# Side-chain changes in a minibinder against MraZ

The target is MraZ, a bacterial transcriptional regulator, here from Aeromonadales. The sequence used may be only one domain of the protein.

Target sequence: MFTGLLLSGTNDVSLDLKGRMAIPARYKELIKDESDGQLIVTRSLFDKCLWIYPTSEWENVVESLGALPTITDPLCRTIQRIVLGSAVFCSLDAQGRILIPQELRTEASLEKKAFLIGFNNKFELWSEENFKAQREIDNNLLMDACKSMESHSLLANLKL

Starting binder, 64 residues: GMTKVERQIYYSKRSLEILQSLYEEASRSGGPEAKYEKKQLKKQMRFVRERIAELEAKLAAEQQ

Predicted complex (target, then binder):
């Protein structure tokens, strides 16, 4: 049984001059049901994009971050600093939009055109430039991996 | 169990505790990188405190 959100899909989105972005209509009822129209936007740990969580999923993230052994591990402190230290609460407005703060837009190189990707328990928000760059990296990795995929211990039994 | 507003308050307070701990650690480090980090953490803690105050007011209104 799955106990979390299953967000999926890639959506073309745009930000206006103030940094407001309309949430695609297909997600609005889920966001209202799961998080009372509230989202948390923060920096990604792994990619040059932003992570956008419904509040219900953010609660799980805070629980996990609070359990990290930060006294003895600088990496754990760094993870907390990036994810909690950059986090901003954003509410859907009457037009179903959220405001992405300028500091986060700068971090992710966000301009007018962007891609919003549903990714299980969160969304990823990518600038057009960073998305295209990452897609190219991914494609090249897969081309190389396909040559040796049967010998990859974790992928050998992958069913698609 | 907790209502949605009560959970939001709880996890916002947890977030604030974590940020306070990061601030204290940065204070022990010193230097220009630590000064910038402390400034950013202080700004974030102010935002979270304001959020908690909003949520607590919302909860008080719902209980009337």
């Amino acid at each position: 049984m799955f106990t979390g959100l299953l967000l999926s899909g890639t959506n073309d989105v745009s930000l206006d001059l103030k940094g407001r972005m309309a949430i695609p209509a297909r997600y609005k009822e889920l966001i209202k049901d799961e998080s009372d129209g509230q989202l948390i936007v923060t920096r990604s740990l792994f990619d040059k994009c932003l992570w956008i969580y419904p509040t219900s999923e953010w609660e799980n993230v805070v629980e996990s971050l609070g359990a990290l052994p930060t006294i003895t591990d600088p990496l754990c402190r760094t993870i907390q600093r990036i994810v909690l230290g950059s986090a901003v609460f954003c509410s859907l407005d009457a037009q179903g939009r959220i405001l992405i703060p300028q500091e986060l837009r700068t971090e992710a190189s966000l301009e007018k055109k962007a891609f919003l990707i549903g990714f299980n328990n969160k969304f990823e928000l990518w600038s057009e430039e960073n998305f295209k760059a990452q897609r190219e990296i991914d494609n090249n990795l897969l081309m190389d991996a396909c040559k040796s995929m049967e010998s990859h211990s974790l992928l050998a039994n992958l069913k698609l | 169990g907790m209502t949605k507003v009560e959970r939001q308050i709880y996890y916002s307070k947890r977030s604030l505790e974590i940020l306070q701990s990061l601030y204290e650690e940065a204070s022990r480090s010193g230097g220009p990188e630590a000064k910038y980090e402390k400034k950013q953490l202080k700004k974030q803690m102010r935002f979270v405190r304001e959020r908690i105050a909003e949520l607590e007011a919302k909860l008080a209104a719902e209980q009337q």

The site combines helical surface with nearby strands and loops. The binder's first helix lies along the target's E59, V62, G66, R77, Q80, R81 and L84. Its second helix reaches the target's Q38, R81, E103 and the stretch from L84 to F89.

All structures and shifts in binding described here come from computation, and none has been measured. Each design makes one change to the template, meaning the best binder so far, and is compared with it.

## 1. Q44N

With Q44N, predicted binding comes out weaker than for the template. The binder's Q44, in the second helix, hydrogen bonds to the target backbone at L84 and A87 and rests against G85. The shorter asparagine bonds to G85 and A87 instead.

Elsewhere, the binder's E25 gains salt bridges to the target's R77 and R81, and its R51 settles against Q38. However, the binder's I18 loses the target's G66, and its L22 loses Q80. A shorter amide may shift the binder enough to loosen this packing.

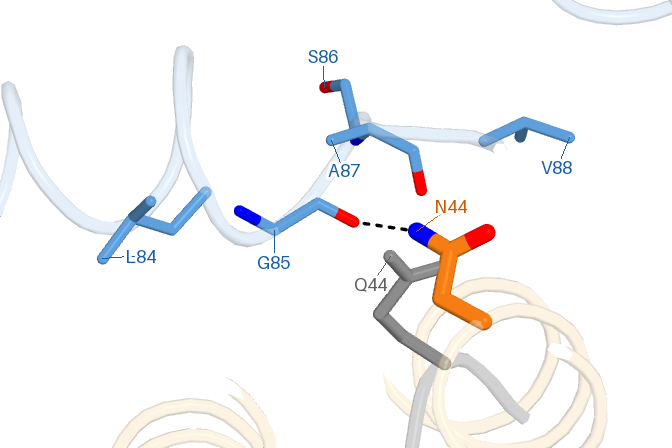
Q44N beside the target's L84 to V88, with the old side chain in gray, the new one in orange and target residues in blue. Dashes in these pictures mark polar contacts in a single prediction; the text goes by what most predictions agree on, which may be fewer bonds.

## 2. R7L

The predicted effect of R7L on binding is strongly detrimental. In the first helix, the binder's R7 lies against the target's E59 and forms a salt bridge with it. Leucine offers that carboxylate no polar partner, a plausible reason why no reliable bound arrangement emerges.

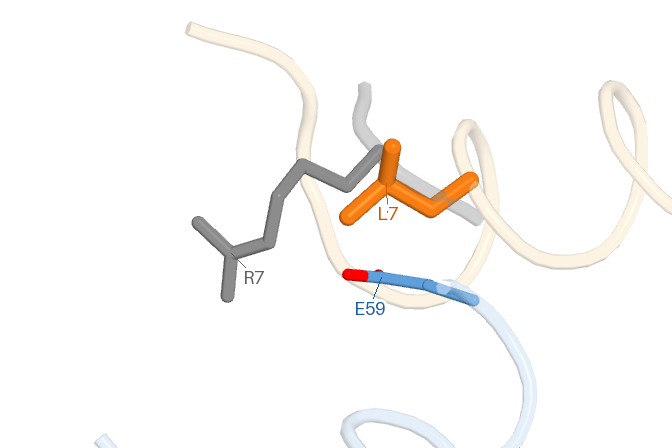
R7L with the target's E59.

## 3. Q44I

As a result of Q44I, predicted affinity decreases sharply, and the binder cannot be placed with confidence. Isoleucine has no side-chain group to replace glutamine's hydrogen bonds to the target's L84 and A87. Together with Q44N, this suggests that the position needs both an amide and glutamine's reach.

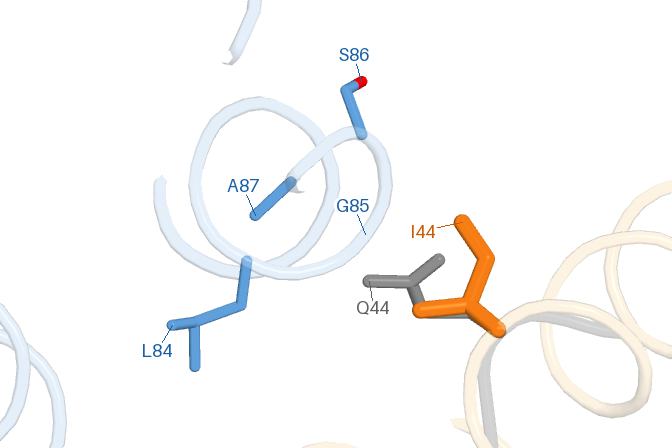
Q44I with the target's L84, G85, S86 and A87.

## 4. E37L

In this model, E37L appears to leave the binder much worse at binding the target. The binder's E37, in the second helix, leans on the target's R81 and pairs with its charge. Leucine could supply packing but no salt bridge, and the variant has no dependable docked structure. The charge pair is probably an important anchor.

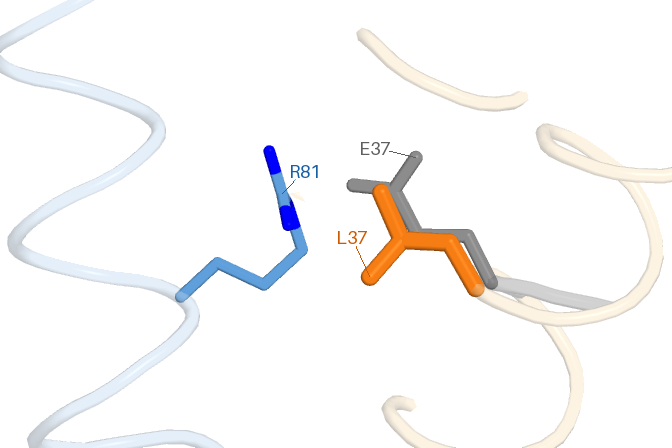
E37L laid onto the template's pose, with the target's R81.

## 5. Y11D

Once Y11D is made, the modelled interaction with the target is severely undermined. The binder's Y11, in the first helix, covers the target's E59 and V62. Aspartate removes the broad ring and brings a negative charge near a glutamate. Either could explain why the binding mode becomes uncertain, and this design does not separate them.

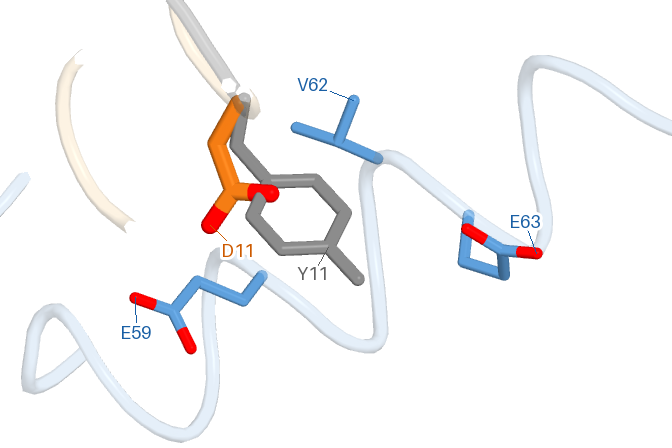
Y11D laid onto the template's pose, with the target's E59, V62 and E63.

## 6. K58R

Against the target, the K58R form is predicted to perform on a par with the template. Late in the binder's second helix, lysine and arginine each form a salt bridge with the target's loop residue D36. Either cation seems to serve, and the template keeps K58.

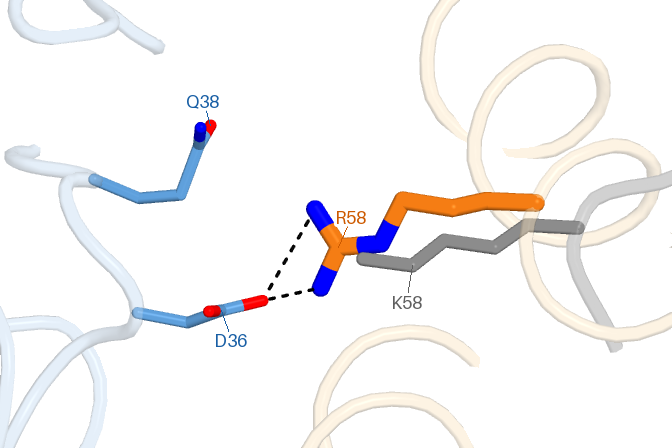
K58R with the target's D36 and Q38.

## 7. L22M

With L22M, computed binding comes out far weaker than for the template. The binder's L22, in the first helix, nestles against the target's R77, Q80 and R81, long polar residues whose carbon stems can support a nonpolar group. Methionine is also hydrophobic, yet it yields no convincing complex. Leucine's compact, branched shape may matter more than hydrophobicity alone.

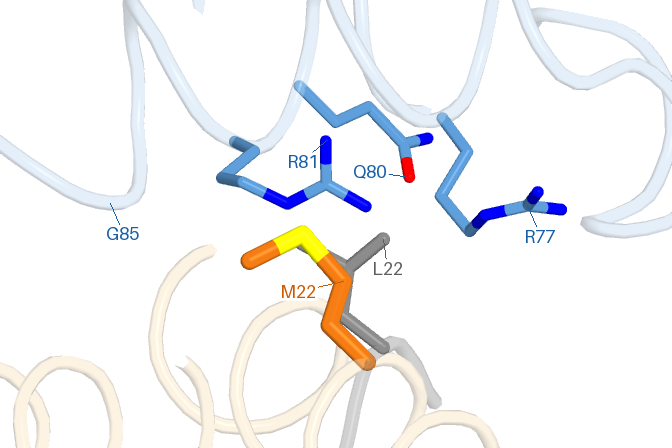
L22M with the target's R77, Q80, R81 and G85.

## 8. Q40L

The effect of Q40L on predicted binding is neutral. Neither glutamine nor leucine at this position in the binder's second helix keeps a lasting contact with the target. The extra hydrophobicity apparently finds nothing to engage, and the change is not carried forward.

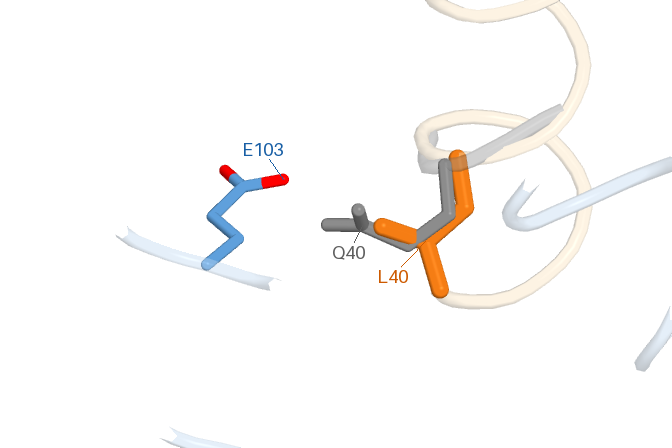
Q40L with the target's E103.

## 9. L22Y

As a result of L22Y, expected affinity drops steeply. Leucine's fit against the target's R77, Q80 and R81 gives way to a complex too uncertain to interpret. The tyrosine ring may be too bulky here, and with methionine also faring poorly, the position seems selective for shape.

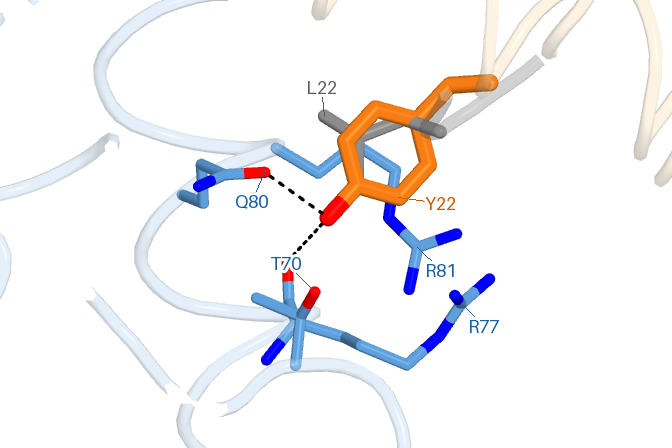
L22Y with the target's T70, R77, Q80 and R81.

## 10. L19A

In this model, L19A appears to make the binder far poorer at binding the target, with no trustworthy placement. The binder's L19 meets the target's L84, as does the neighboring I18. Alanine probably leaves a gap in this hydrophobic cluster, though it might also weaken packing between the binder's own helices.

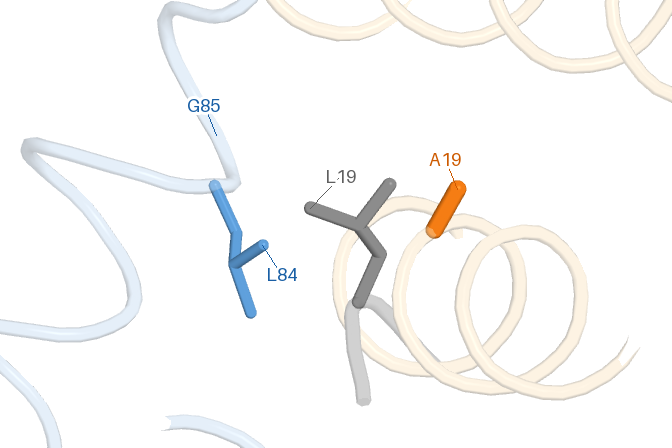
L19A with the target's L84 and G85.

## 11. E25I

Once E25I is made, the predicted interaction is preserved at about the template's level. The binder's E25, in the first helix, lies against the target's R77 without a salt bridge, and isoleucine keeps that contact. Unlike E37, this glutamate seems not to need its charge. The template retains it.

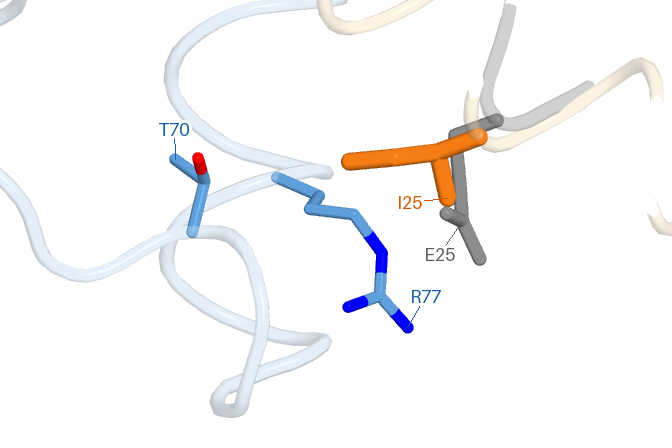
E25I with the target's T70 and R77.

## 12. R51M

Against the target, the R51M form performs far worse than the template in the prediction. The binder's R51, in the second helix, hydrogen bonds to the target's Q38 and lies on F89, both strand residues. Methionine is long but lacks arginine's flat, polar end, and no clear binding mode results. That kind of group may suit a spot where an aromatic ring adjoins an amide.

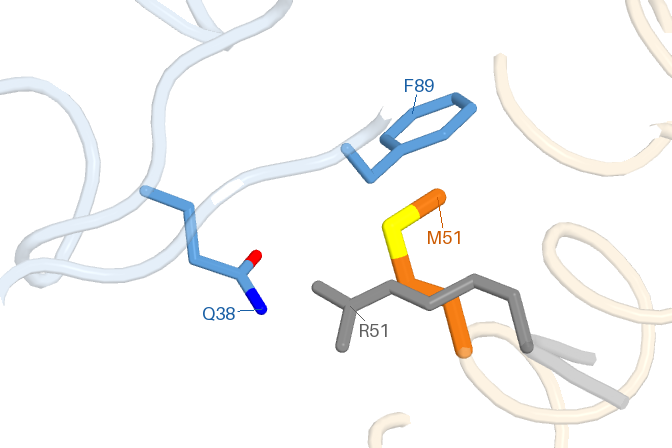
R51M with the target's Q38 and F89.

## 13. R7I

With R7I, binding is predicted to be weaker than for the template, though the loss is smaller than with leucine. Isoleucine cannot reproduce arginine's salt bridge to the target's E59, and the binder's position is again uncertain. Nothing in the contacts explains the difference between the two isomers.

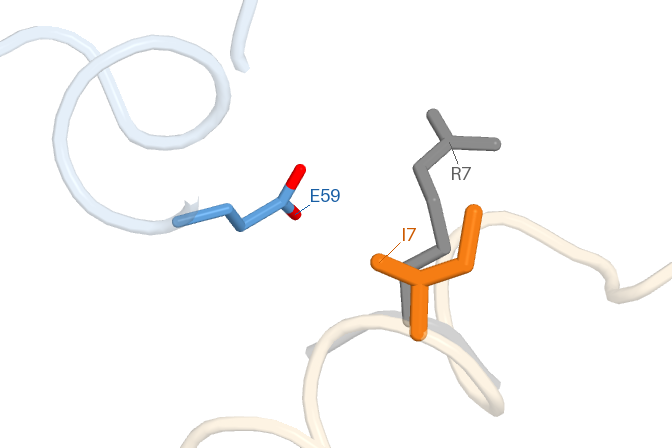
R7I with the target's E59.

## 14. R7V

The computed effect of R7V on binding is detrimental. Valine still touches the target's E59, but the salt bridge is gone. Every nonpolar replacement tried for the binder's R7 loses ground, which suggests that a long, positively charged side chain suits this acidic neighbor.

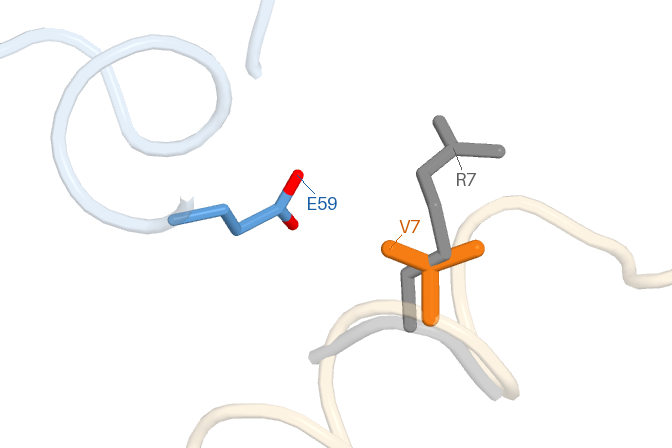
R7V with the target's E59.

## 15. S12T

As a result of S12T, predicted affinity increases. The binder's S12, in the first helix, only grazes the target's F89, and threonine does the same. The added methyl group may improve the local fit, but the contacts do not account for the gain. This design becomes the template.

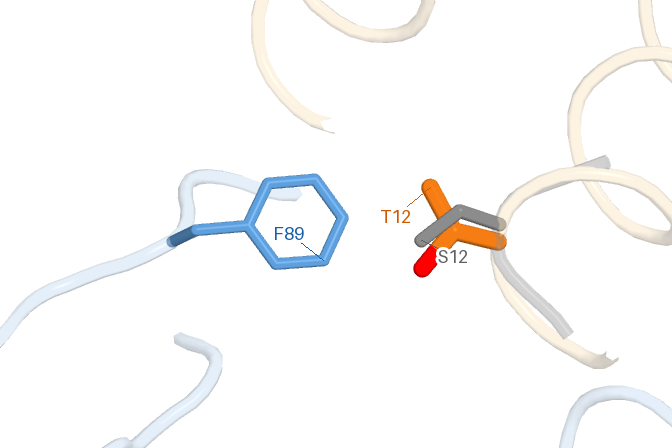
S12T with the target's F89.

## 16. R51H

In this model, R51H appears to leave the binder better at binding the target. Histidine keeps arginine's packing on the target's F89 but loses the hydrogen bond to Q38, so the contacts alone do not explain the improvement.

Loss of that bond is therefore unlikely to be the whole story for R51M, although that change was made before S12T. Histidine and arginine share a flat, polar group that methionine lacks, which may fit better against F89. The template now carries S12T/R51H.

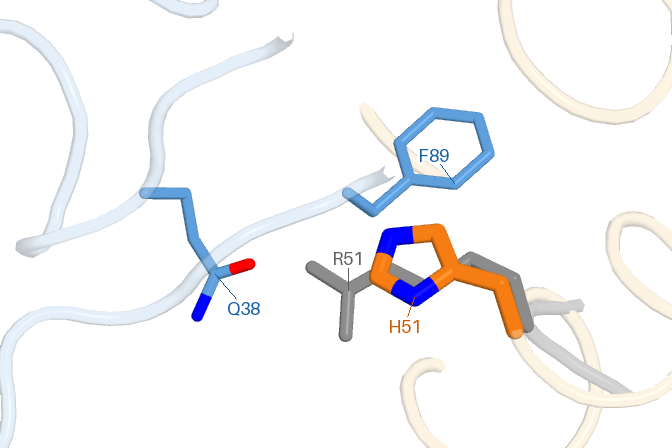
R51H with the target's Q38 and F89.

## 17. Q8F

Once Q8F is made, the modelled interaction with the target is strengthened. The binder's Q8, in the first helix, touches only the target's T55. Phenylalanine keeps that contact and extends to I40, W58, E59 and F89, while its backbone hydrogen bonds to E59.

The ring appears to fill a largely hydrophobic recess between the target's helix and strands. In addition, the binder's T12 now rests on the target's F89, and its H51 hydrogen bonds to Q38, suggesting that the whole region seats more closely. The template becomes Q8F/S12T/R51H.

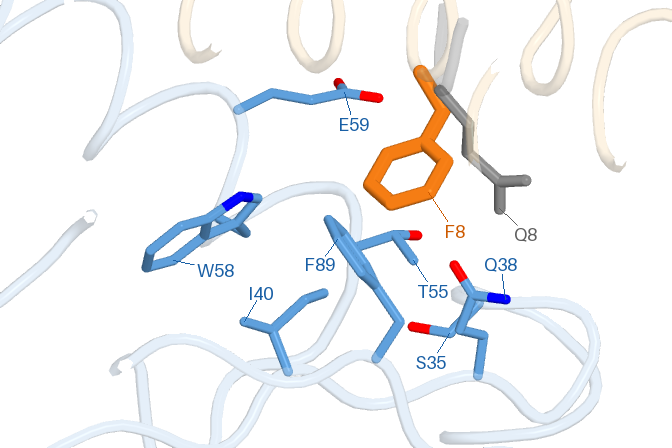
Q8F with the target's S35, Q38, I40, T55, W58, E59 and F89.

## 18. F8T

Against the target, the F8T form is expected to perform worse than the template. Threonine keeps the contact with the target's T55 and the backbone hydrogen bond to E59, and adds a side-chain bond to E59. It gives up the packing on I40, W58, E59 and F89.

The binder's T12 and S15 also lose their contacts with the target's F89 and L84, respectively, and its H51 loses the bond to Q38. An extra hydrogen bond apparently cannot make up for vacating the recess, and F8 stays.

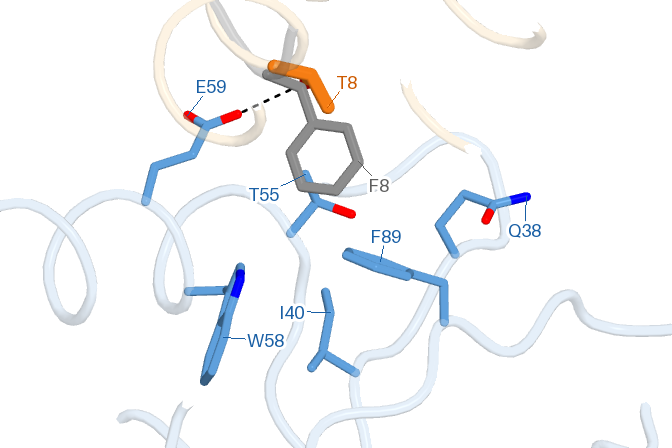
F8T with the target's Q38, I40, T55, W58, E59 and F89.

## 19. E54Y

With E54Y, predicted binding comes out about equal to the template's. Neither glutamate nor tyrosine at this position in the binder's second helix engages the target consistently. An aromatic ring seems to add little without a surface to rest on, and the change is not kept.

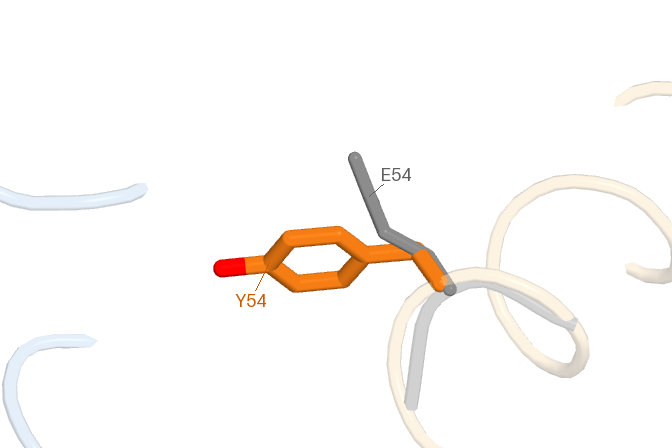
E54Y, with no target residue close enough to be drawn.

## What the target wants

The best design is Q8F/S12T/R51H, from design 17. It is predicted to bind far better than the starting binder, and its interface is modelled with confidence.

Final binder: GMTKVERFIYYTKRSLEILQSLYEEASRSGGPEAKYEKKQLKKQMRFVREHIAELEAKLAAEQQ

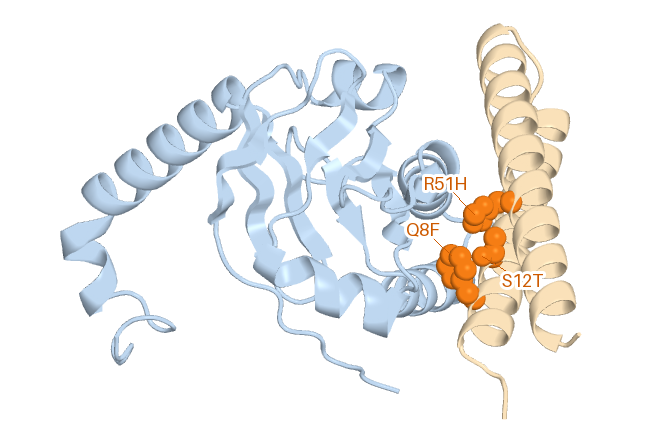
The final complex, with the target in pale blue, the binder in pale orange and side chains that differ from the start as orange spheres.

The predictions favor well-fitted packing along the binder's first helix. Position 8 does best with phenylalanine, reaching the target's I40, T55, W58, E59 and F89. The binder's T12 adjoins the target's F89, and the ring of its Y11 spans E59, V62 and E63. Farther along, the binder's S15, I18 and L19 gather around the target's L84, while position 22 prefers leucine against R77, Q80 and R81.

On the second helix, the predictions favor specific polar partners: glutamate at 37 for the target's R81, glutamine at 44 for the backbone of L84 and A87, and histidine at 51 for Q38 and F89. Arginine remains the best residue tried at binder position 7, although in the final model it lies against the target's E59 without the original salt bridge. The binder's K4 bonds to the target's D33 backbone and its K43 pairs with E103, but neither was varied.

The predictions disfavor aliphatic replacements at binder positions 7, 37 and 44, a shorter amide at 44, and methionine at 51. They also argue against small polar residues at 8, aspartate at 11, alanine at 19, and methionine or tyrosine at 22. Positions 25, 40, 54 and 58 each tolerate the one change tried, with no predicted gain.